Mutating a minibinder against an MSBL1 NYN domain protein

The target was the NYN domain-containing protein from candidate division MSBL1.

Target sequence: MKQSSDRLIVILDWRIDSEGKRLMKTINFFQFGNTYYFKHYFHSRELFEELRSYYDSYEYRFKVAEKDLKGVVEKLRSYNYEVNFVDEEKVSDYAVIIDKYEKHADLLKNAVDTMEIGDEKALVMKDKVSKEEALDLGREPDEVWTARL

Starting binder: GSELAELARQLLPRITAFLRKRDPDLEALVRFLMQRYIRAAESGSPELERIRQRVARSMREVKREFQPPPELGDLYRRVDAAGRAQAARLAQ

Co-folded model of the target and the binder:
């Protein structure tokens, strides 16, 4: 009888699935000029293949020109994603400042953009939860950093 | 056994339901912070005051961007009062 293992699978699946899928259903598109950038790891191979042409393998993020925006957003919504737009002046709301010499590779996987000035690095995090996690290591940008971002 | 944890467990489902159709990014943040708050309250973590302040900041954002029903505001005020009391005891 596998009743208890079925319950354990459901419990473990809901935590992993809820954390990985349900909490990450919103994708933030960051606007820099006429181009939108987002970072998301798609577990759906089919969805990634449909969006592959927008993927920048050098920067590890998607880059979407304004002319393509509607189509990309509609595709994401068809896979049950919601899209939120972050204007250029709001980018600092997603930024965390770190000492660039401190180990931070785990944070980079969730950063849509970076900027280095001196011994510091700003990480523009892909969502508010990722920013909150990064604040365990770093700090909020001050006015000087906010002006540069 | 913490009054803070009990109140926070009452607030969490209500505030996240309110946010789910309004701002899912903020809903995810509030869920994340409230879960941390509950864990800190139950473990007596020295991080409790820092977490309380992060929760308070997120609640100010909720208030600024939306008009939550008065009952949610009242419940949050009880949560915050319990959090301040517990943080004060840890500082002694």
């Amino acid at each position: 009888m596998k009743q208890s293992s079925d319950r354990l699978i459901v419990i473990l699946d809901w935590r992993i699935d809820s954390e990985g899928k349900r909490l990450m259903k919103t994708i933030n598109f960051f606007q820099f000029g006429n181009t939108y950038y987002f970072k998301h790891y798609f577990h759906s191979r089919e969805l990634f293949e449909e969006l592959r042409s927008y993927y920048d393998s050098y920067e590890y993020r998607f880059k979407v020109a304004e002319k393509d925006l509607k189509g990309v957003v509609e595709k994401l919504r068809s896979y049950n994603y919601e899209v939120n737009f972050v204007d250029e002046e709001k980018v600092s709301d997603y930024a965390v400042i770190i000492d660039k010499y401190e180990k931070h590779a785990d944070l980079l996987k969730n950063a849509v953009d970076t900027m280095e000035i001196g011994d510091e690095k700003a990480l523009v995090m892909k969502d508010k939860v990722s920013k909150e996690e990064a604040l365990d290591l770093g700090r909020e940008p001050d006015e000087v950093w906010t002006a540069r971002l | 056994g913490s009054e803070l944890a009990e109140l926070a467990r009452q607030l969490l489902p209500r505030i996240t339901a309110f946010l789910r159709k309004r701002d899912p990014d903020l809903e995810a943040l509030v869920r994340f912070l409230m879960q941390r708050y509950i864990r800190a309250a139950e473990s007596g973590s020295p991080e409790l005051e820092r977490i309380r302040q992060r929760v308070a900041r997120s609640m100010r954002e909720v208030k600024r961007e939306f008009q939550p029903p008065p009952e949610l505001g009242d419940l949050y005020r009880r949560v915050d009062a319990a959090g301040r009391a517990q943080a004060a005891r840890l500082a002694q």

All structures and outcomes here were computed by a structure prediction model, not measured, and real binding may differ.

1. When the binder took on tryptophan in place of Arg20, its predicted engagement with the target was enhanced. Neither side chain made a steady target contact from this spot in helix 1, so the contacts did not explain the gain. Trp20 went into the working design.

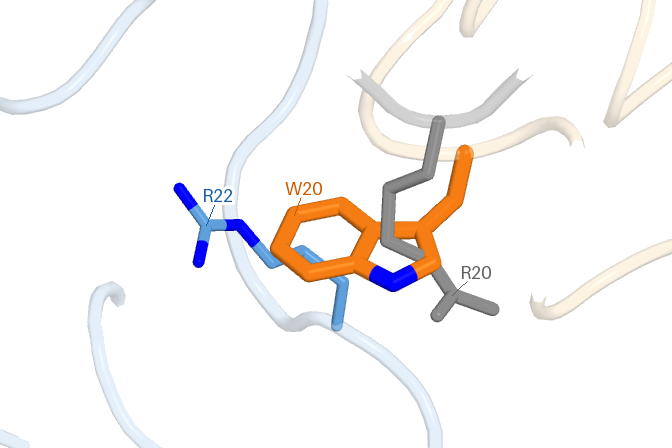
Tryptophan in place of Arg20 near target Arg22, with the old side chain gray, the new one orange and target residues blue. These views use one predicted model apiece and draw its polar contacts as dashes; the text counts only contacts that most of the models share.

2. The binder was altered by glutamate in place of Leu26, and its modelled grip loosened. This helix 2 leucine had only grazed target Lys128. Glutamate formed a salt bridge with that lysine, and binder Trp20 picked up target Met24, but binder Glu61 lost its own bridge to Lys128. The new ion pair seemed merely to replace an existing one, and Leu26 stayed.

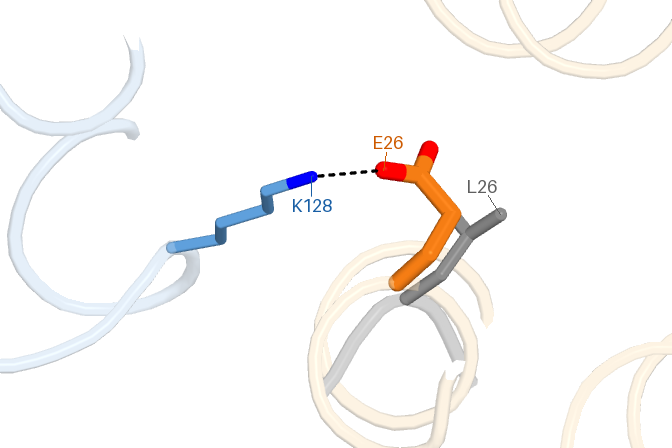
Glutamate in place of Leu26, shown with target Lys128.

3. With phenylalanine in place of Leu29, predicted binding weakened sharply. Leu29, in helix 2, had rested against target Lys128 and Glu132, whose side chains offer nonpolar stems beneath their charged tips. The variant could not be placed on the target with confidence, perhaps because a rigid ring fitted those stems poorly. The mutation was dropped.

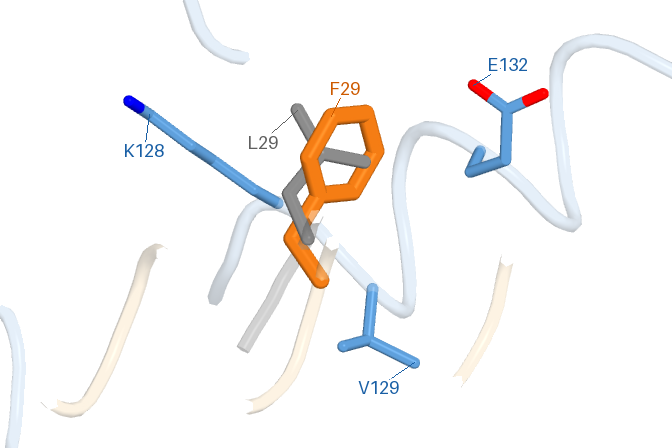
Phenylalanine in place of Leu29, with target Lys128, Val129 and Glu132.

4. The variant with threonine in place of Leu29 showed greatly reduced binding in the model. Again no reliable bound arrangement emerged. Threonine is shorter, more polar and less comfortable in a helix, so it probably could not reproduce leucine's packing against target Lys128 and Glu132. Leu29 remained.

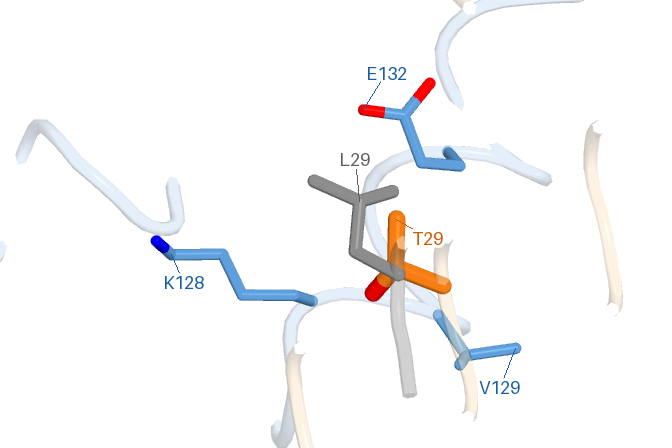
Threonine in place of Leu29, beside target Lys128, Val129 and Glu132.

5. When the binder took on methionine in place of Arg31, its expected engagement was roughly preserved. The binder shifted on the target, but neither residue held a steady contact from this helix 2 position, which suggested that the charge contributed little. The working design kept Arg31.

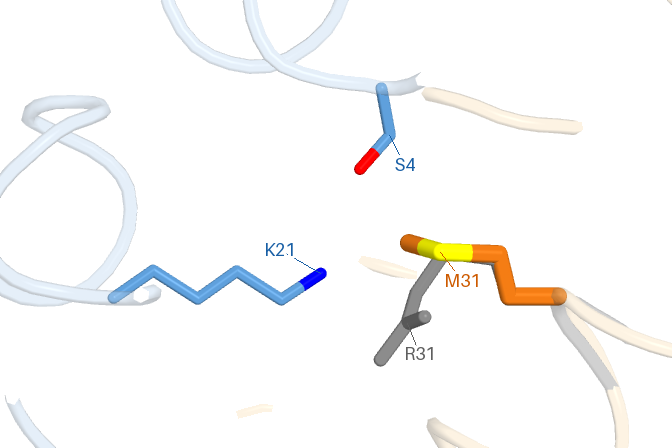
Methionine in place of Arg31, with target Ser4 and Lys21 and the old binder overlaid on the new pose.

6. The binder was altered by arginine in place of Leu12, and its predicted grip tightened. Position 12, in helix 1, had no lasting contact with the target before or after. Elsewhere, binder Asp25 began packing against target Asp127, adding to its hydrogen bonds with target Asn28, Tyr94 and the Lys128 backbone. The benefit was presumably indirect, and Arg12 joined Trp20 in the working design.

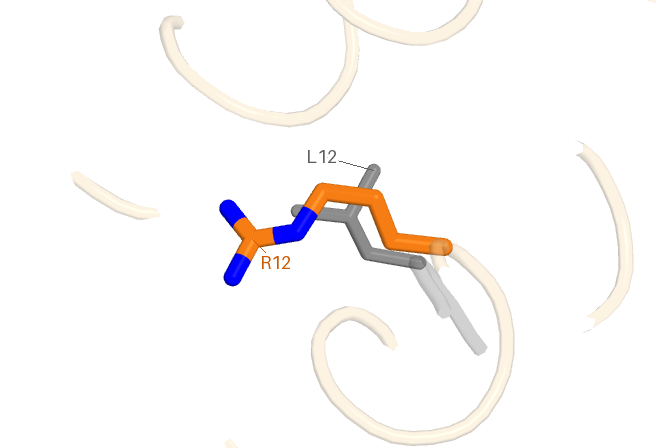
Arginine in place of Leu12, with no target residue near enough to draw.

7. With aspartate in place of Phe32, computed binding fell steeply. The helix 2 ring had lain across target Val129, Glu132 and Glu133, and without it the model found no trustworthy placement. Aspartate likely both removed a broad nonpolar surface and brought a negative charge up to two glutamates. It was not kept.

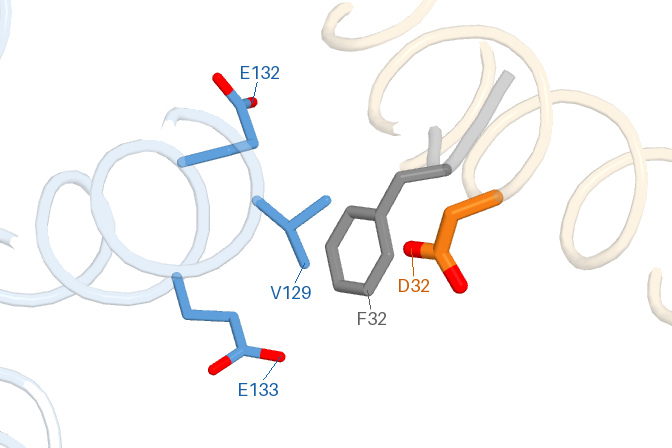
Aspartate in place of Phe32, with target Val129, Glu132 and Glu133.

8. The variant with leucine in place of Phe32 showed reduced predicted binding. Leucine only brushed target Val129 and Glu132, lost Glu133, and the binder moved. Binder Arg54 gained packing on target Glu132, a hydrogen bond to the Leu135 backbone and a salt bridge to Asp136, while binder Arg36 lost its bridge to Asp136. Being nonpolar was apparently not enough without the ring's breadth, so Phe32 stayed.

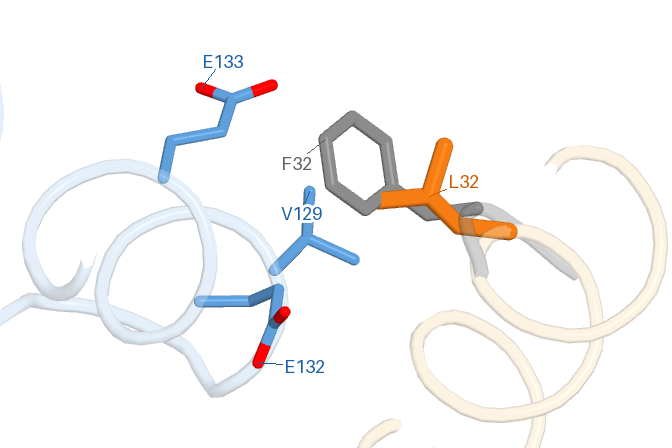
Leucine in place of Phe32, beside target Val129, Glu132 and Glu133.

9. When the binder took on glycine in place of Pro24, its modelled engagement was enhanced. Proline, in helix 2, had packed against target Thr26, whereas glycine made only glancing contact with target Thr26 and Glu82. Less contact would not itself explain a gain, though a freer backbone may have let the neighbouring binder Asp25 settle better. Gly24 was carried forward with Arg12 and Trp20.

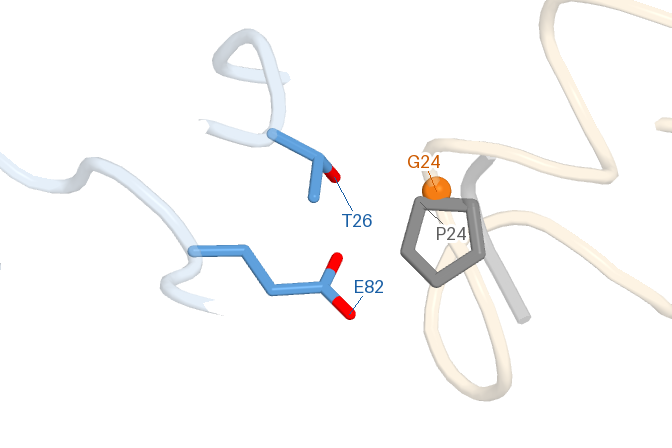
Glycine in place of Pro24, with target Thr26 and Glu82.

10. The binder was altered by phenylalanine in place of Trp20, and its predicted grip stayed about as it was. By then Trp20 was leaning on target Leu23. Phenylalanine kept that contact, added packing on target Arg15, Ile16 and Asp17, and hydrogen bonded to Arg15 through the backbone. A close approach between the positive charges of binder Arg31 and target Arg15 also disappeared. These apparent gains brought no clear advantage, suggesting that either aromatic would serve, and Trp20 was retained.

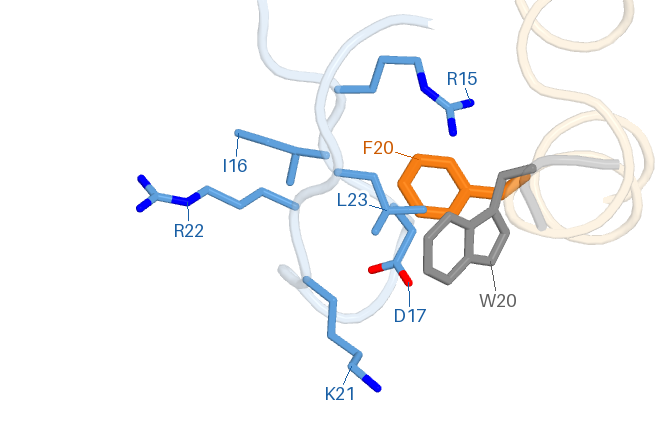
Phenylalanine in place of Trp20, with target Arg15, Ile16, Asp17, Lys21, Arg22 and Leu23.

11. With glutamine in place of Arg36, predicted binding weakened. Arg36 had reached from helix 2 to form a salt bridge with target Asp136, and the shorter, neutral glutamine made no steady contact. Binder Arg54 took over Asp136 and added packing and a hydrogen bond to the backbone at target Glu132. However, binder Arg54 and Arg57 both lost target Glu140, and binder Phe32 came off Glu132. Arg36 seemed to keep this network in order, and it stayed.

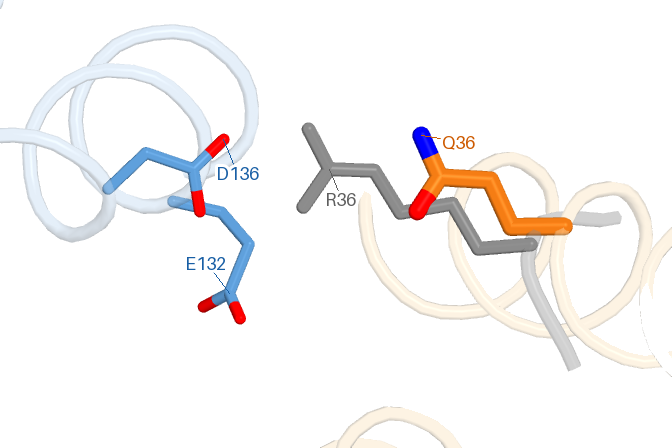
Glutamine in place of Arg36, with target Glu132 and Asp136.

12. The variant with valine in place of Ala28 showed much poorer computed binding. Alanine, in helix 2, had scarcely touched target Val129, while valine packed against it. The added contact did not account for the loss. Possibly the branched side chain crowded a close approach or strained the helix next to binder Leu29. Ala28 was kept.

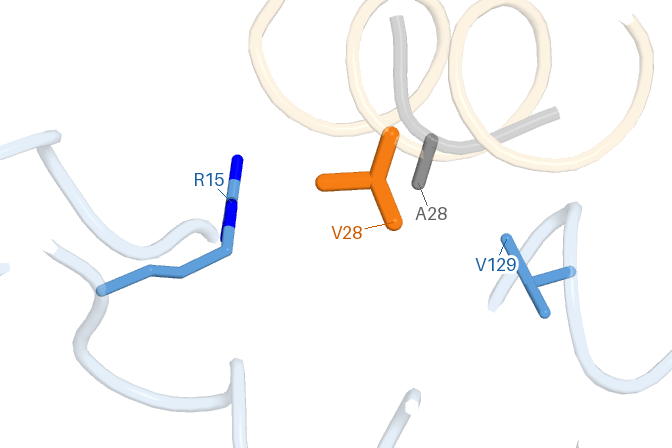
Valine in place of Ala28, with target Arg15 and Val129.

13. When the binder took on histidine in place of Arg54, its expected engagement was largely preserved. From helix 3, arginine had formed salt bridges with target Glu132 and Glu140. Histidine instead hydrogen bonded to Glu132 and packed against it and target Leu135, while binder Arg50 gained a hydrogen bond to the Leu135 backbone. The new contacts plausibly offset the lost ion pairs, and the working design kept Arg54.

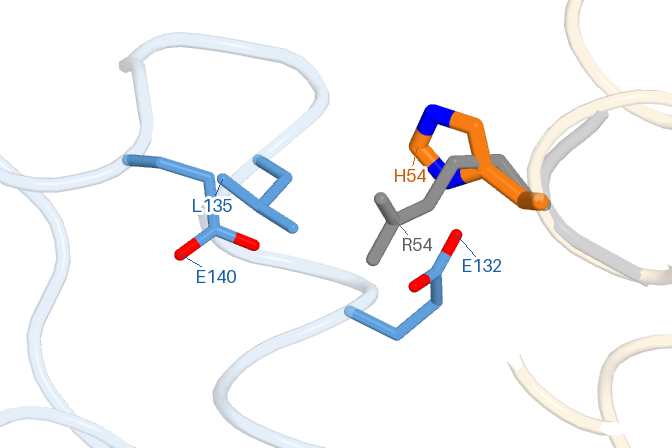
Histidine in place of Arg54, with target Glu132, Leu135 and Glu140.

14. The binder was altered by glutamate in place of Leu29, and its modelled grip loosened drastically. No dependable bound arrangement was found. Although glutamate could in principle pair with target Lys128, it would also sit beside the negative target Glu132 and give up leucine's nonpolar packing on both. The mutation was discarded.

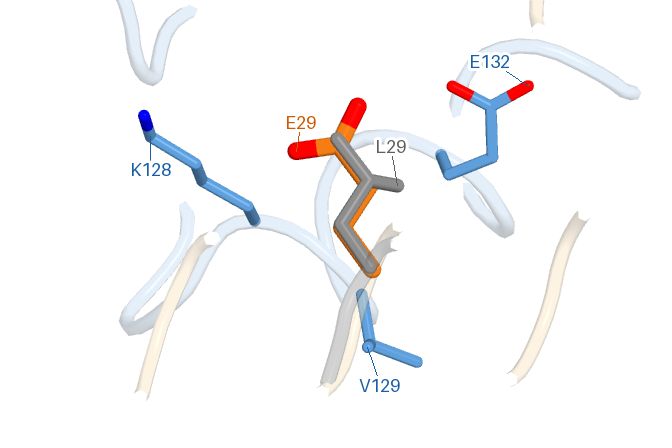
Glutamate in place of Leu29, with target Lys128, Val129 and Glu132 and the variant overlaid on the earlier design's pose.

15. With leucine in place of Arg57, predicted binding held roughly steady. The salt bridge from this helix 3 position to target Glu140 vanished, and leucine made no lasting contact of its own. That bridge was probably worth little, perhaps because binder Arg54 also paired with Glu140. With nothing gained, Arg57 stayed.

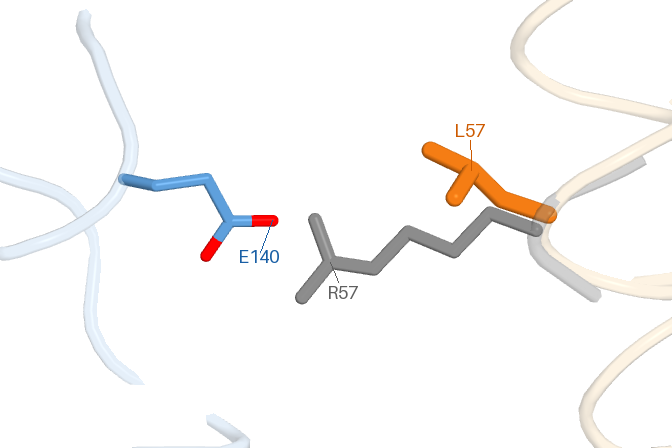
Leucine in place of Arg57, with target Glu140.

16. The variant with arginine in place of Phe32 showed severely reduced binding in the model. Arginine packed against target Glu133 and formed a salt bridge with it, but gave up target Val129 and Glu132. Binder Arg36 gained a bridge to Glu132, while binder Arg54 lost target Glu140 and picked up packing and a hydrogen bond to the backbone at target Leu135. As with aspartate and leucine, the likely problem was the missing ring, for which even a complementary charge did not compensate. Phe32 remained.

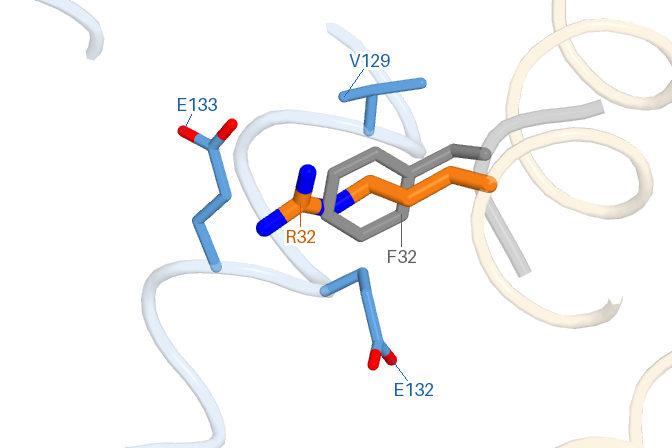
Arginine in place of Phe32, with target Val129, Glu132 and Glu133.

17. When the binder again took on phenylalanine in place of Leu29, now alongside Arg12 and Gly24, its predicted engagement was badly impaired. This time the ring was seen packing on target Lys128 and Glu132, just as leucine had, and binder Trp20 gained target Met24. The contacts alone did not explain the loss, but every replacement tried at 29 fared far worse, pointing to a need for leucine's particular size and shape. Leu29 was kept.

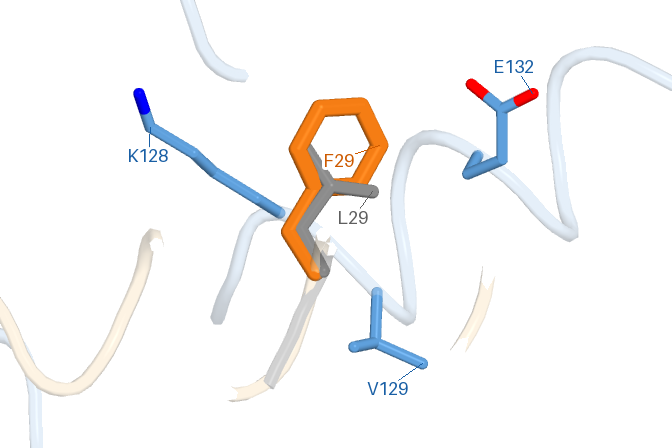
Phenylalanine in place of Leu29 in the later working design, with target Lys128, Val129 and Glu132.

The best design overall was variant 9, with arginine in place of Leu12, tryptophan in place of Arg20 and glycine in place of Pro24. Its predicted binding was far better than that of the starting binder, and its interface was modelled with confidence.

Final binder: GSELAELARQLRPRITAFLWKRDGDLEALVRFLMQRYIRAAESGSPELERIRQRVARSMREVKREFQPPPELGDLYRRVDAAGRAQAARLAQ

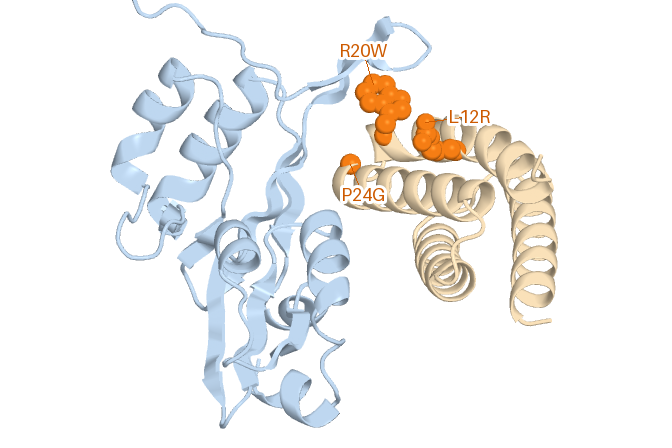
The whole final complex, with the target pale blue, the binder pale orange and the side chains that differ from the start as orange spheres.

For this target, the predictions favored a binder whose helix 2 laid nonpolar side chains against target Lys128, Val129, Glu132 and Glu133. That meant leucine at binder position 29, a broad phenylalanine ring at 32 and a small alanine at 28. Binder Arg36, paired with target Asp136, was the charge with the clearest support. Binder Asp25 supplied hydrogen bonds, Leu33 packed on target Glu132 and Glu61 paired with target Lys128, though none of these was mutated. Binder positions 31, 54 and 57 tolerated the replacements tried.

The predicted gains came from outside that core: an aromatic at binder position 20, glycine at 24 and arginine at 12, none well explained by direct contacts. The predictions argued against charge or a change of size at binder positions 29 and 32, valine at 28, glutamine at 36, and an acid at 26 that could compete for target Lys128. An extra salt bridge or packing contact did not by itself make a better modelled binder.